# Designing a helical minibinder for a HIRAN domain

A surface that mixes charged and nonpolar side chains poses a double problem: a binder must cover the greasy parts while compensating any polar groups it pulls away from water. The site considered here, on a HIRAN domain-containing protein from Curtobacterium sp. MCPF17_047, spreads such a mixture across strands, loops and a helix.

Target sequence: MTADLRPLGGARLRIVGTAHVVPHSKRKTVGGDAYMLVREPKNQHDLNAVAVYDATRKVGYLARAKAASYAPQLDRIGAKGYRVAGEPPVDSMKLWVVLPPIAALRAYPTVERGGPTNKV

The starting minibinder had 92 residues and faced the site with its first two helices.

Starting sequence: SEEELLFEIMVYIQSQRDRILASDLPEEVKAELAALFEEVTEIRAGRDLEAVLDAGERLFRRQRELTGSPDADRNLRTLARFRRKVRAERAR

Co-folded model of the target and the binder:
Amino acid sequence: MTADLRPLGGARLRIVGTAHVVPHSKRKTVGGDAYMLVREPKNQHDLNAVAVYDATRKVGYLARAKAASYAPQLDRIGAKGYRVAGEPPVDSMKLWVVLPPIAALRAYPTVERGGPTNKV
Amino acid sequence: SEEELLFEIMVYIQSQRDRILASDLPEEVKAELAALFEEVTEIRAGRDLEAVLDAGERLFRRQRELTGSPDADRNLRTLARFRRKVRAERAR
């Protein structure tokens, strides 16, 4: 189950690590006006890692400090992915997501994981 | 939904690419498998679930051929489970 965070608004943040995860020849094809955040709690480099996907592939990560702030709230919400807005690239390879304020995430309800799994 | 299944399949395949590239496999093996992953991303753009599964199977069958790893067998079984879910979703 995914959670749509776009109604919460927020500020844009640079997606990092794109050069590491996207081949150079594909760098102009990635990005868009919407992304999915995916938690990677088993990431060997950062247990708070938050991956960013466009419509077809992983395109990077939230910066380590932002991941540390956001990961606990995303884990409490418990969705498989979190839809956020982005800014399509214009004359730049820089990619941007729009992240809701932490306070808005704290108020966002835990998704109902038990309901579907509790059905007979 | 088909859209959520497509997303889950792509995250799964991406996670296996990440594991392959982080491994100690020879660079030429990693490069070949990475090229097959790029093929999956091109097919994903067309939003055809069965075609994405077919491309994922080609990737993981090649992984099995090149490495002999039990990861490849697990990956193929996981794709088979996804394919059953896709078929069940479409039968409703």
């Amino acid at each position: 189950m995914t959670a749509d965070l776009r109604p919460l608004g927020g500020a844009r943040l640079r997606i990092v690590g794109t050069a590491h995860v996207v081949p150079h020849s594909k760098r102009k094809t990635v990005g868009g006006d919407a992304y999915m955040l995916v938690r990677e709690p088993k990431n060997q480099h950062d247990l708070n890692a938050v991956a960013v996907y466009d419509a077809t592939r992983k395109v990077g990560y939230l910066a380590r400090a932002k991941a540390a702030s956001y990961a606990p709230q995303l884990d409490r919400i418990g969705a498989k992915g979190y839809r956020v807005a982005g800014e399509p690239p214009v004359d730049s390879m820089k990619l941007w997501v729009v992240l809701p304020p932490i306070a808005a995430l704290r108020a966002y309800p835990t998704v109902e994981r038990g309901g579907p799994t509790n059905k007979v | 939904s088909e859209e959520e299944l497509l997303f889950e399949i792509m995250v799964y395949i991406q996670s296996q690419r990440d594991r392959i590239l982080a491994s100690d496999l020879p660079e030429e093996v990693k490069a070949e498998l990475a090229a097959l992953f790029e093929e999956v991303t091109e097919i994903r753009a067309g939003r055809d679930l069965e075609a994405v599964l077919d491309a994922g199977e080609r990737l993981f069958r090649r992984q099995r051929e090149l490495t002999g790893s039990p990861d490849a067998d697990r990956n193929l079984r996981t794709l088979a489970r996804f394919r059953r879910k896709v078929r069940a979703e479409r039968a409703r």

All structures and outcomes below were computed, and binding was never measured. Each variant was made from the best design so far, the incumbent, and compared with it.

## Helix 2 and the middle of helix 1

E38T replaced a binder glutamate that lay against target Pro23 and formed salt bridges with Lys26 and Arg57. The edit was predicted to be very harmful. No reliable binding arrangement emerged, probably because a short, neutral threonine could not pair with those basic side chains.

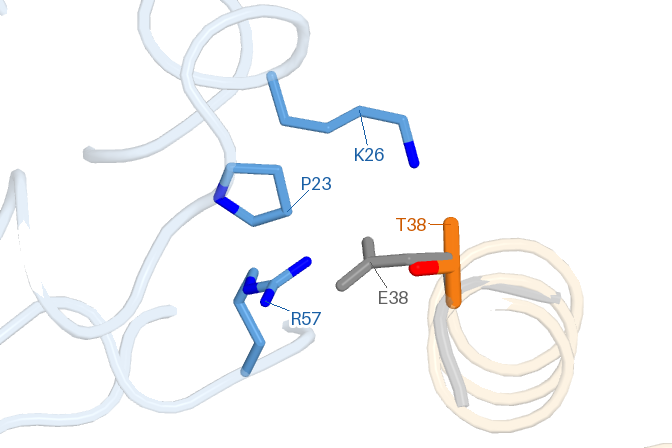
E38T is overlaid on the earlier design's pose, with the old side chain gray, the new one orange, and target Pro23, Lys26 and Arg57 blue. Here and below, any dashes link polar atoms that lie close in one sampled model; the text goes by what most predictions agree on, which may be fewer bonds.

Q14L+R44A changed binder Gln14, which touched target Tyr53 and Lys58 and hydrogen-bonded to the Lys58 backbone, and binder Arg44, which touched target Thr56 and bonded to the Ala55 backbone. The pair was predicted to do severe harm. The binder could not be placed with confidence. Neither new side chain can form hydrogen bonds, a possible cause, although their effects were not separated.

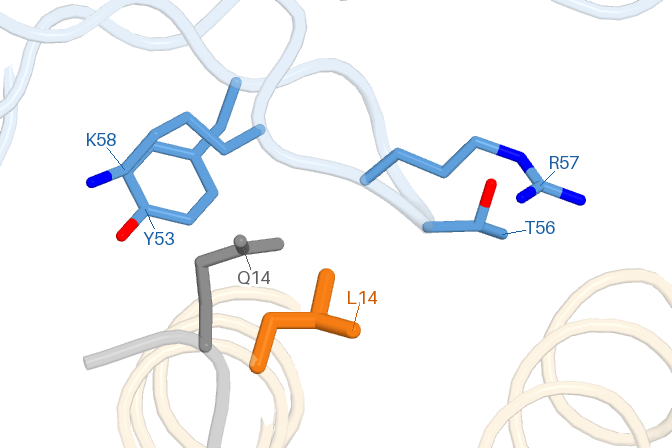
Q14L is shown with target Tyr53, Thr56, Arg57 and Lys58.

D24G+E42D+R44A combined the same Arg44 edit with changes to binder Asp24, a loop residue without lasting target contact, and Glu42, which paired with target Lys26. Predicted to be helpful, these edits became part of the incumbent. Asp42 kept the salt bridge and Ala44 still touched target Thr56. Binder Glu4 gained a hydrogen bond to target Thr2, while binder Glu38 added packing and a backbone hydrogen bond with Lys26. No single edit could be credited, but Arg44 appeared dispensable, casting suspicion on Q14L in the previous variant.

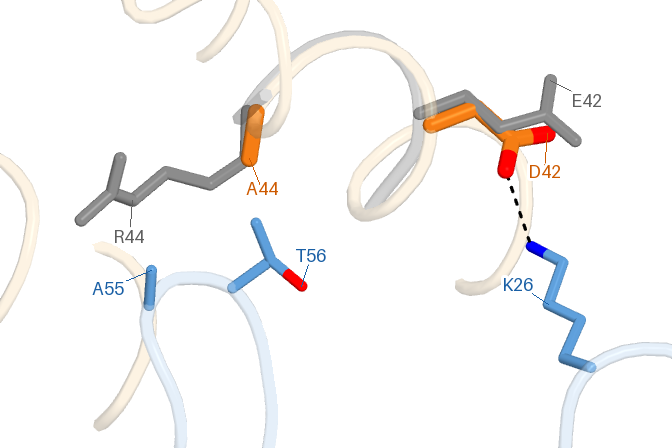
R44A and E42D appear beside target Lys26, Ala55 and Thr56.

E8M+Q14N+A44G altered binder Glu8, salt-bridged to target Lys80, along with Gln14 at target Tyr53 and Lys58 and Ala44 at target Thr56. The predicted effect was very harmful. Met8 made no stable contact, Gly44 only grazed Thr56, and Asn14 retained just Tyr53. Helix 2 also lost hydrogen bonds to target Lys26. Among these losses, asparagine was plausibly too short to reach the Lys58 backbone.

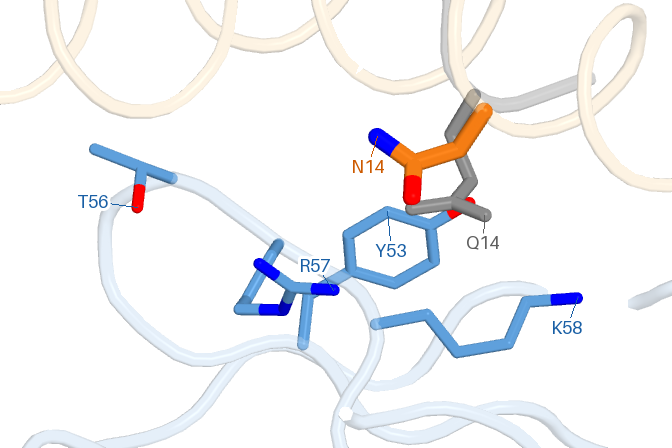
Q14N is drawn among target Tyr53, Thr56, Arg57 and Lys58.

## The periphery

R17L+L25A replaced binder Arg17, which sat near target Arg57, and Leu25, a loop residue with no regular target partner. This variant was predicted to be helpful and became the incumbent. Neither new residue engaged the target steadily, so relief of repulsion between the arginines was a reasonable explanation, though the loop edit may have contributed.

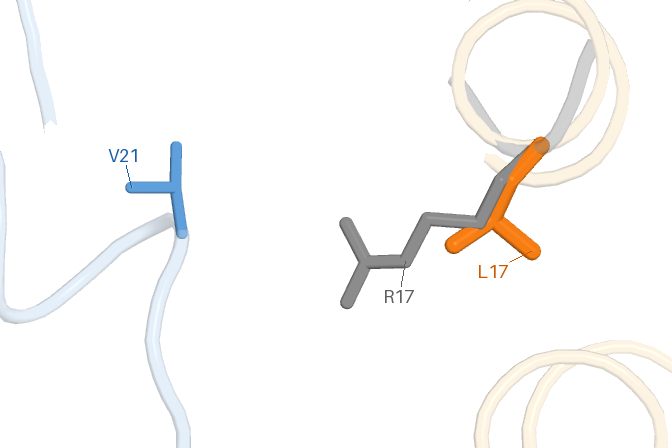
R17L is shown with target Val21.

E32D shortened a helix 2 glutamate that had no persistent contact with the target. The prediction was harmless but brought no clear gain, and the incumbent stayed. Aspartate likewise found no partner, as might be expected when the same charge is kept away from the interface.

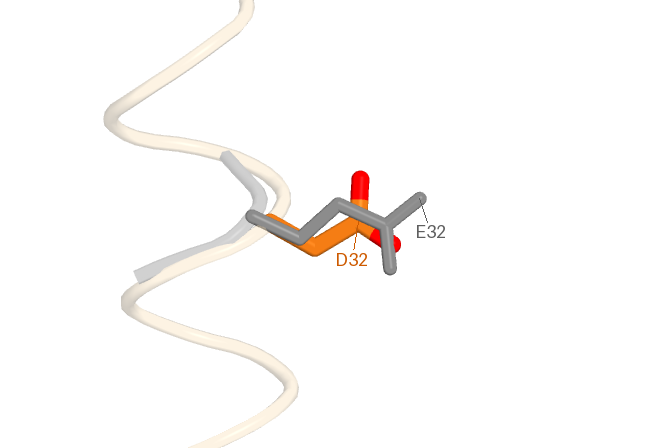
E32D is shown with no target residue near enough to draw.

## The start of helix 1

E3N+E4R+R47I changed binder Glu3, paired with target Arg83; Glu4, hydrogen-bonded to target Thr2; and loop residue Arg47, which brushed target Ala55. Together they were predicted to be very harmful. None of the replacements held a contact, and binder Phe7 lost touch with Thr2. A positive charge at position 4 may have been unwelcome near Arg83.

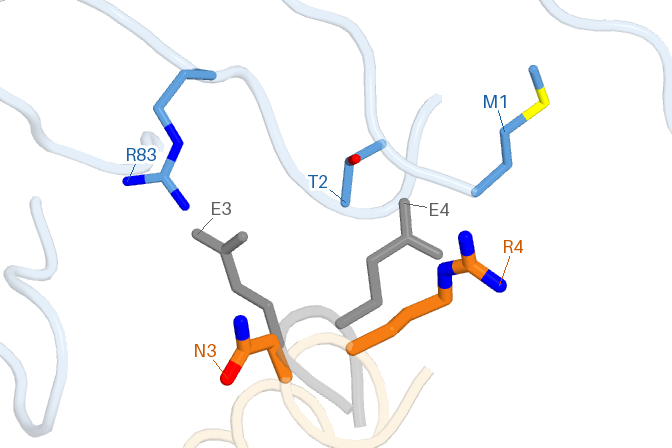
E4R and E3N appear with target Met1, Thr2 and Arg83.

E3T+E4R+Q14E edited the same two glutamates plus Gln14, the binder's link to the target Lys58 backbone. Severe harm was predicted. With no dependable pose, contacts could not explain it, but the charge reversal at position 4 recurred, and charged glutamate lacks glutamine's hydrogen-bond donor.

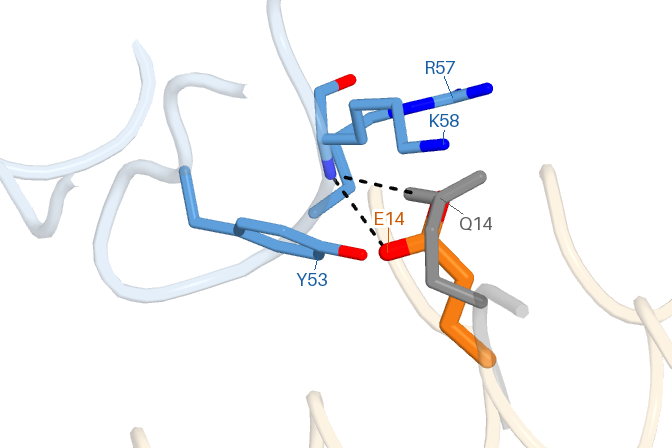
Q14E is drawn beside target Tyr53, Arg57 and Lys58.

## Around target Tyr53 to Lys58

D18S+A44K replaced binder Asp18, which paired with target Lys58 while lying near the like-charged Glu40, and Ala44, which rested on target Thr56. The variant was predicted to be very harmful. Lys44 touched target Ala55 and Thr56 and bonded to the Ala55 backbone, but Ser18 scarcely reached Lys58. Losing the salt bridge probably outweighed any gains, although lysine could have carried its own cost.

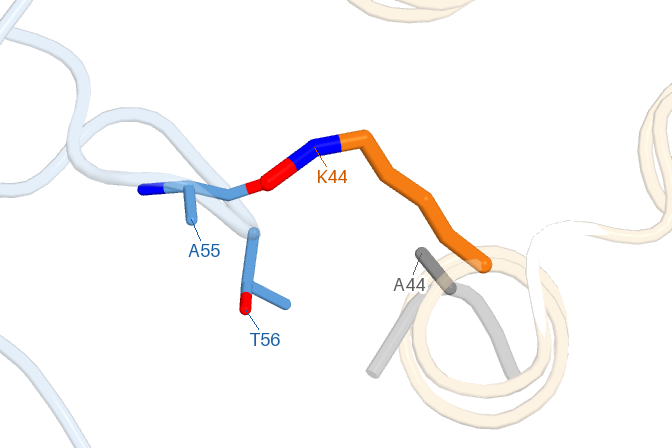
A44K is shown against target Ala55 and Thr56.

M10L+Q14Y+E38Q altered binder Met10, in light contact with target Tyr53 and Thr56, together with backbone-bonding Gln14 and salt-bridging Glu38. The computed outcome was very harmful. Leu10 settled on Thr56, and Tyr14 lay against target Tyr53, Arg57 and Lys58 without the backbone bond. Gln38 held only a hydrogen bond to Arg57. Added packing apparently could not replace the lost polar interactions.

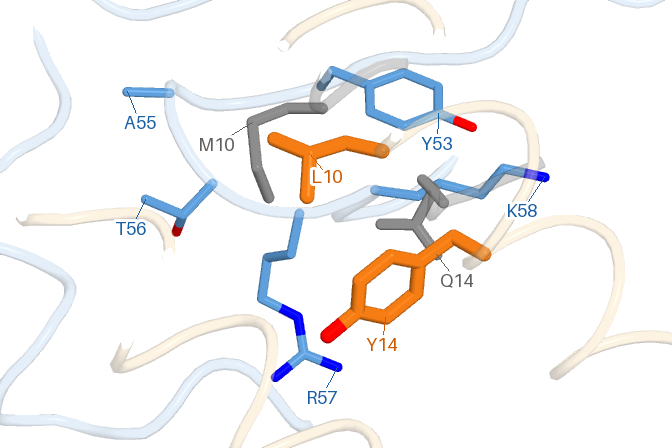
Q14Y and M10L appear with target Tyr53, Ala55, Thr56, Arg57 and Lys58.

L6F+F37L+E38L changed binder Leu6 and Phe37, which skimmed target Ala55 and Arg57 respectively, and Glu38, paired with target Lys26 and Arg57. This combination was also predicted to be very harmful. Phe6 remained marginal, Leu37 lost contact, and Leu38 touched target Pro23 and Lys26 without salt bridges. Binder Gln14 also lost its bond to the target backbone. As with threonine and glutamine, the missing charge at position 38 was a likely cause.

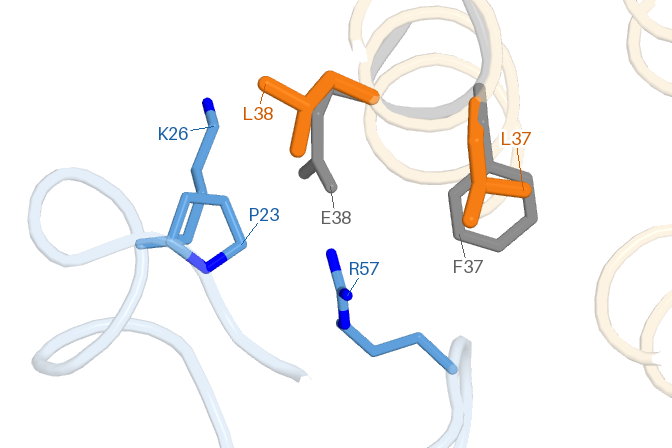
E38L and F37L are drawn with target Pro23, Lys26 and Arg57.

## Helix 1 along the target strands

F7Y+D42E added a hydroxyl to binder Phe7, which rested on target Thr2, Met36 and Val38, and lengthened Asp42, a partner of target Lys26. The predicted harm was large. Tyr7 contacted target Met36, Asp54, Ala55 and Arg83. Glu42 kept its salt bridge, but binder Glu38 and Thr41 lost their polar links to Lys26. Either the cost of burying a hydroxyl or that disturbed network could have been responsible.

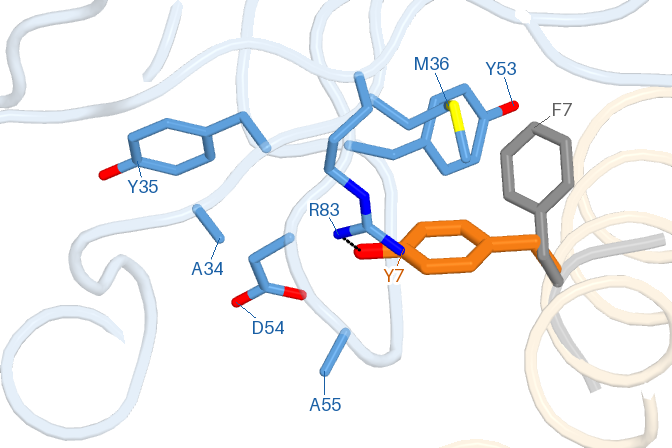
F7Y is shown among target Ala34, Tyr35, Met36, Tyr53, Asp54, Ala55 and Arg83.

L6M+M10F+A44P replaced the binder's lightly engaged Leu6 and Met10, along with Ala44 on target Thr56. It was predicted to be harmful, though less severely. Phe10 leaned on Thr56, while Met6 and Pro44 had no lasting contacts. Proline may have distorted the end of helix 2.

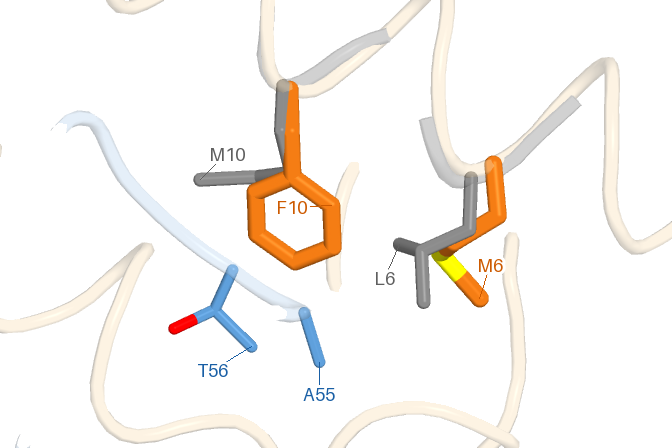
M10F and L6M appear beside target Ala55 and Thr56.

F7G removed the binder ring that covered target Thr2, Met36 and Val38. This edit alone was predicted to be very harmful. No convincing complex remained, suggesting that the ring served as a nonpolar anchor; glycine may also have loosened the helix.

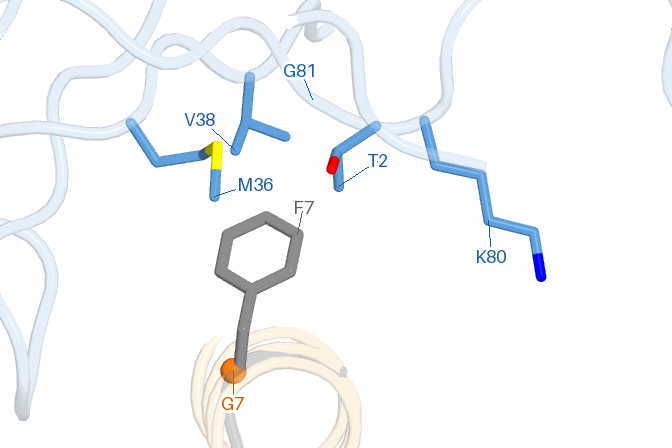
F7G is superimposed on the earlier design's pose, with target Thr2, Met36, Val38, Lys80 and Gly81.

E3L exchanged the binder glutamate paired with target Arg83 for leucine. The edit was predicted to be helpful and was carried forward. Leu3 only brushed target Ala34, Ala55 and Arg83, but binder Glu4 took over the salt bridge. Binder Phe7 traded target Thr2 and Val38 for Ala34 and Tyr35. The benefit probably came from these rearranged neighbours more than from leucine's own contacts.

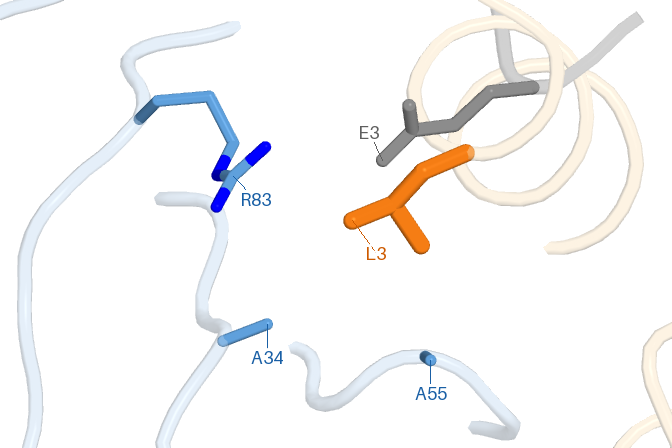
E3L is drawn with target Ala34, Ala55 and Arg83.

Q14F replaced the binder glutamine that touched target Tyr53 and Lys58 and bonded to the latter's backbone. The prediction was very harmful. Phenylalanine preserved the packing but lost the bond, and binder Glu4 lost its salt bridge to target Arg83. This isolated edit supported the inference that position 14 needed a precisely placed amide.

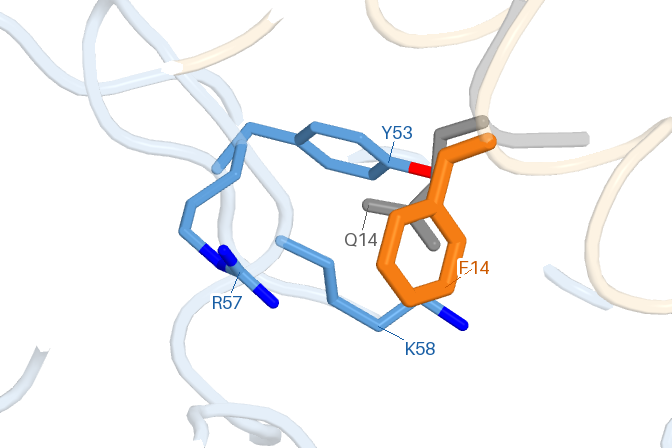
Q14F is shown beside target Tyr53, Arg57 and Lys58.

## The whole interface

The best design carried E3L+R17L+D24G+L25A+E42D+R44A and was predicted to be far better than the start, with a confidently modelled interface.

Final sequence: SELELLFEIMVYIQSQLDRILASGAPEEVKAELAALFEEVTDIAAGRDLEAVLDAGERLFRRQRELTGSPDADRNLRTLARFRRKVRAERAR

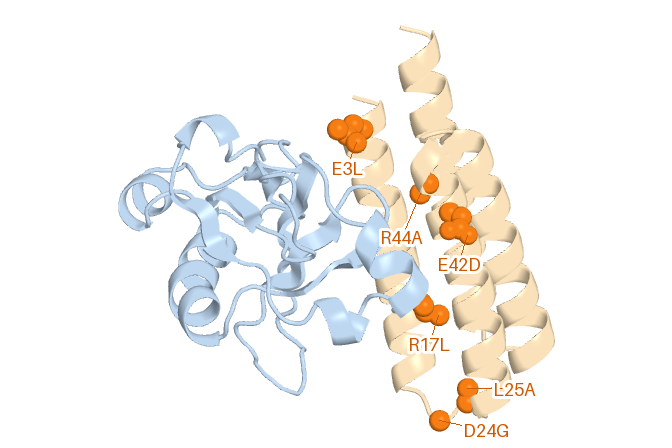
The final complex shows the target in pale blue and the binder in pale orange, with side chains changed from the start as orange spheres.

The predictions favored three binder anchors, each supported by a single-edit variant: phenylalanine at 7 over target Met36 and its neighbours, glutamine at 14 reaching the target Lys58 backbone, and glutamate at 38 pairing with target Lys26 and Arg57. They also preferred leucine to glutamate at binder position 3.

Less directly, they favored acids at binder positions 4, 18 and 42, facing target Arg83, Lys58 and Lys26 respectively, with alanine sufficient at 44. They argued against positive charge at binder positions 4 and 17, glycine or proline at 44, removing the ring at 7, and trading the polar bonds at 14 or 38 for nonpolar bulk.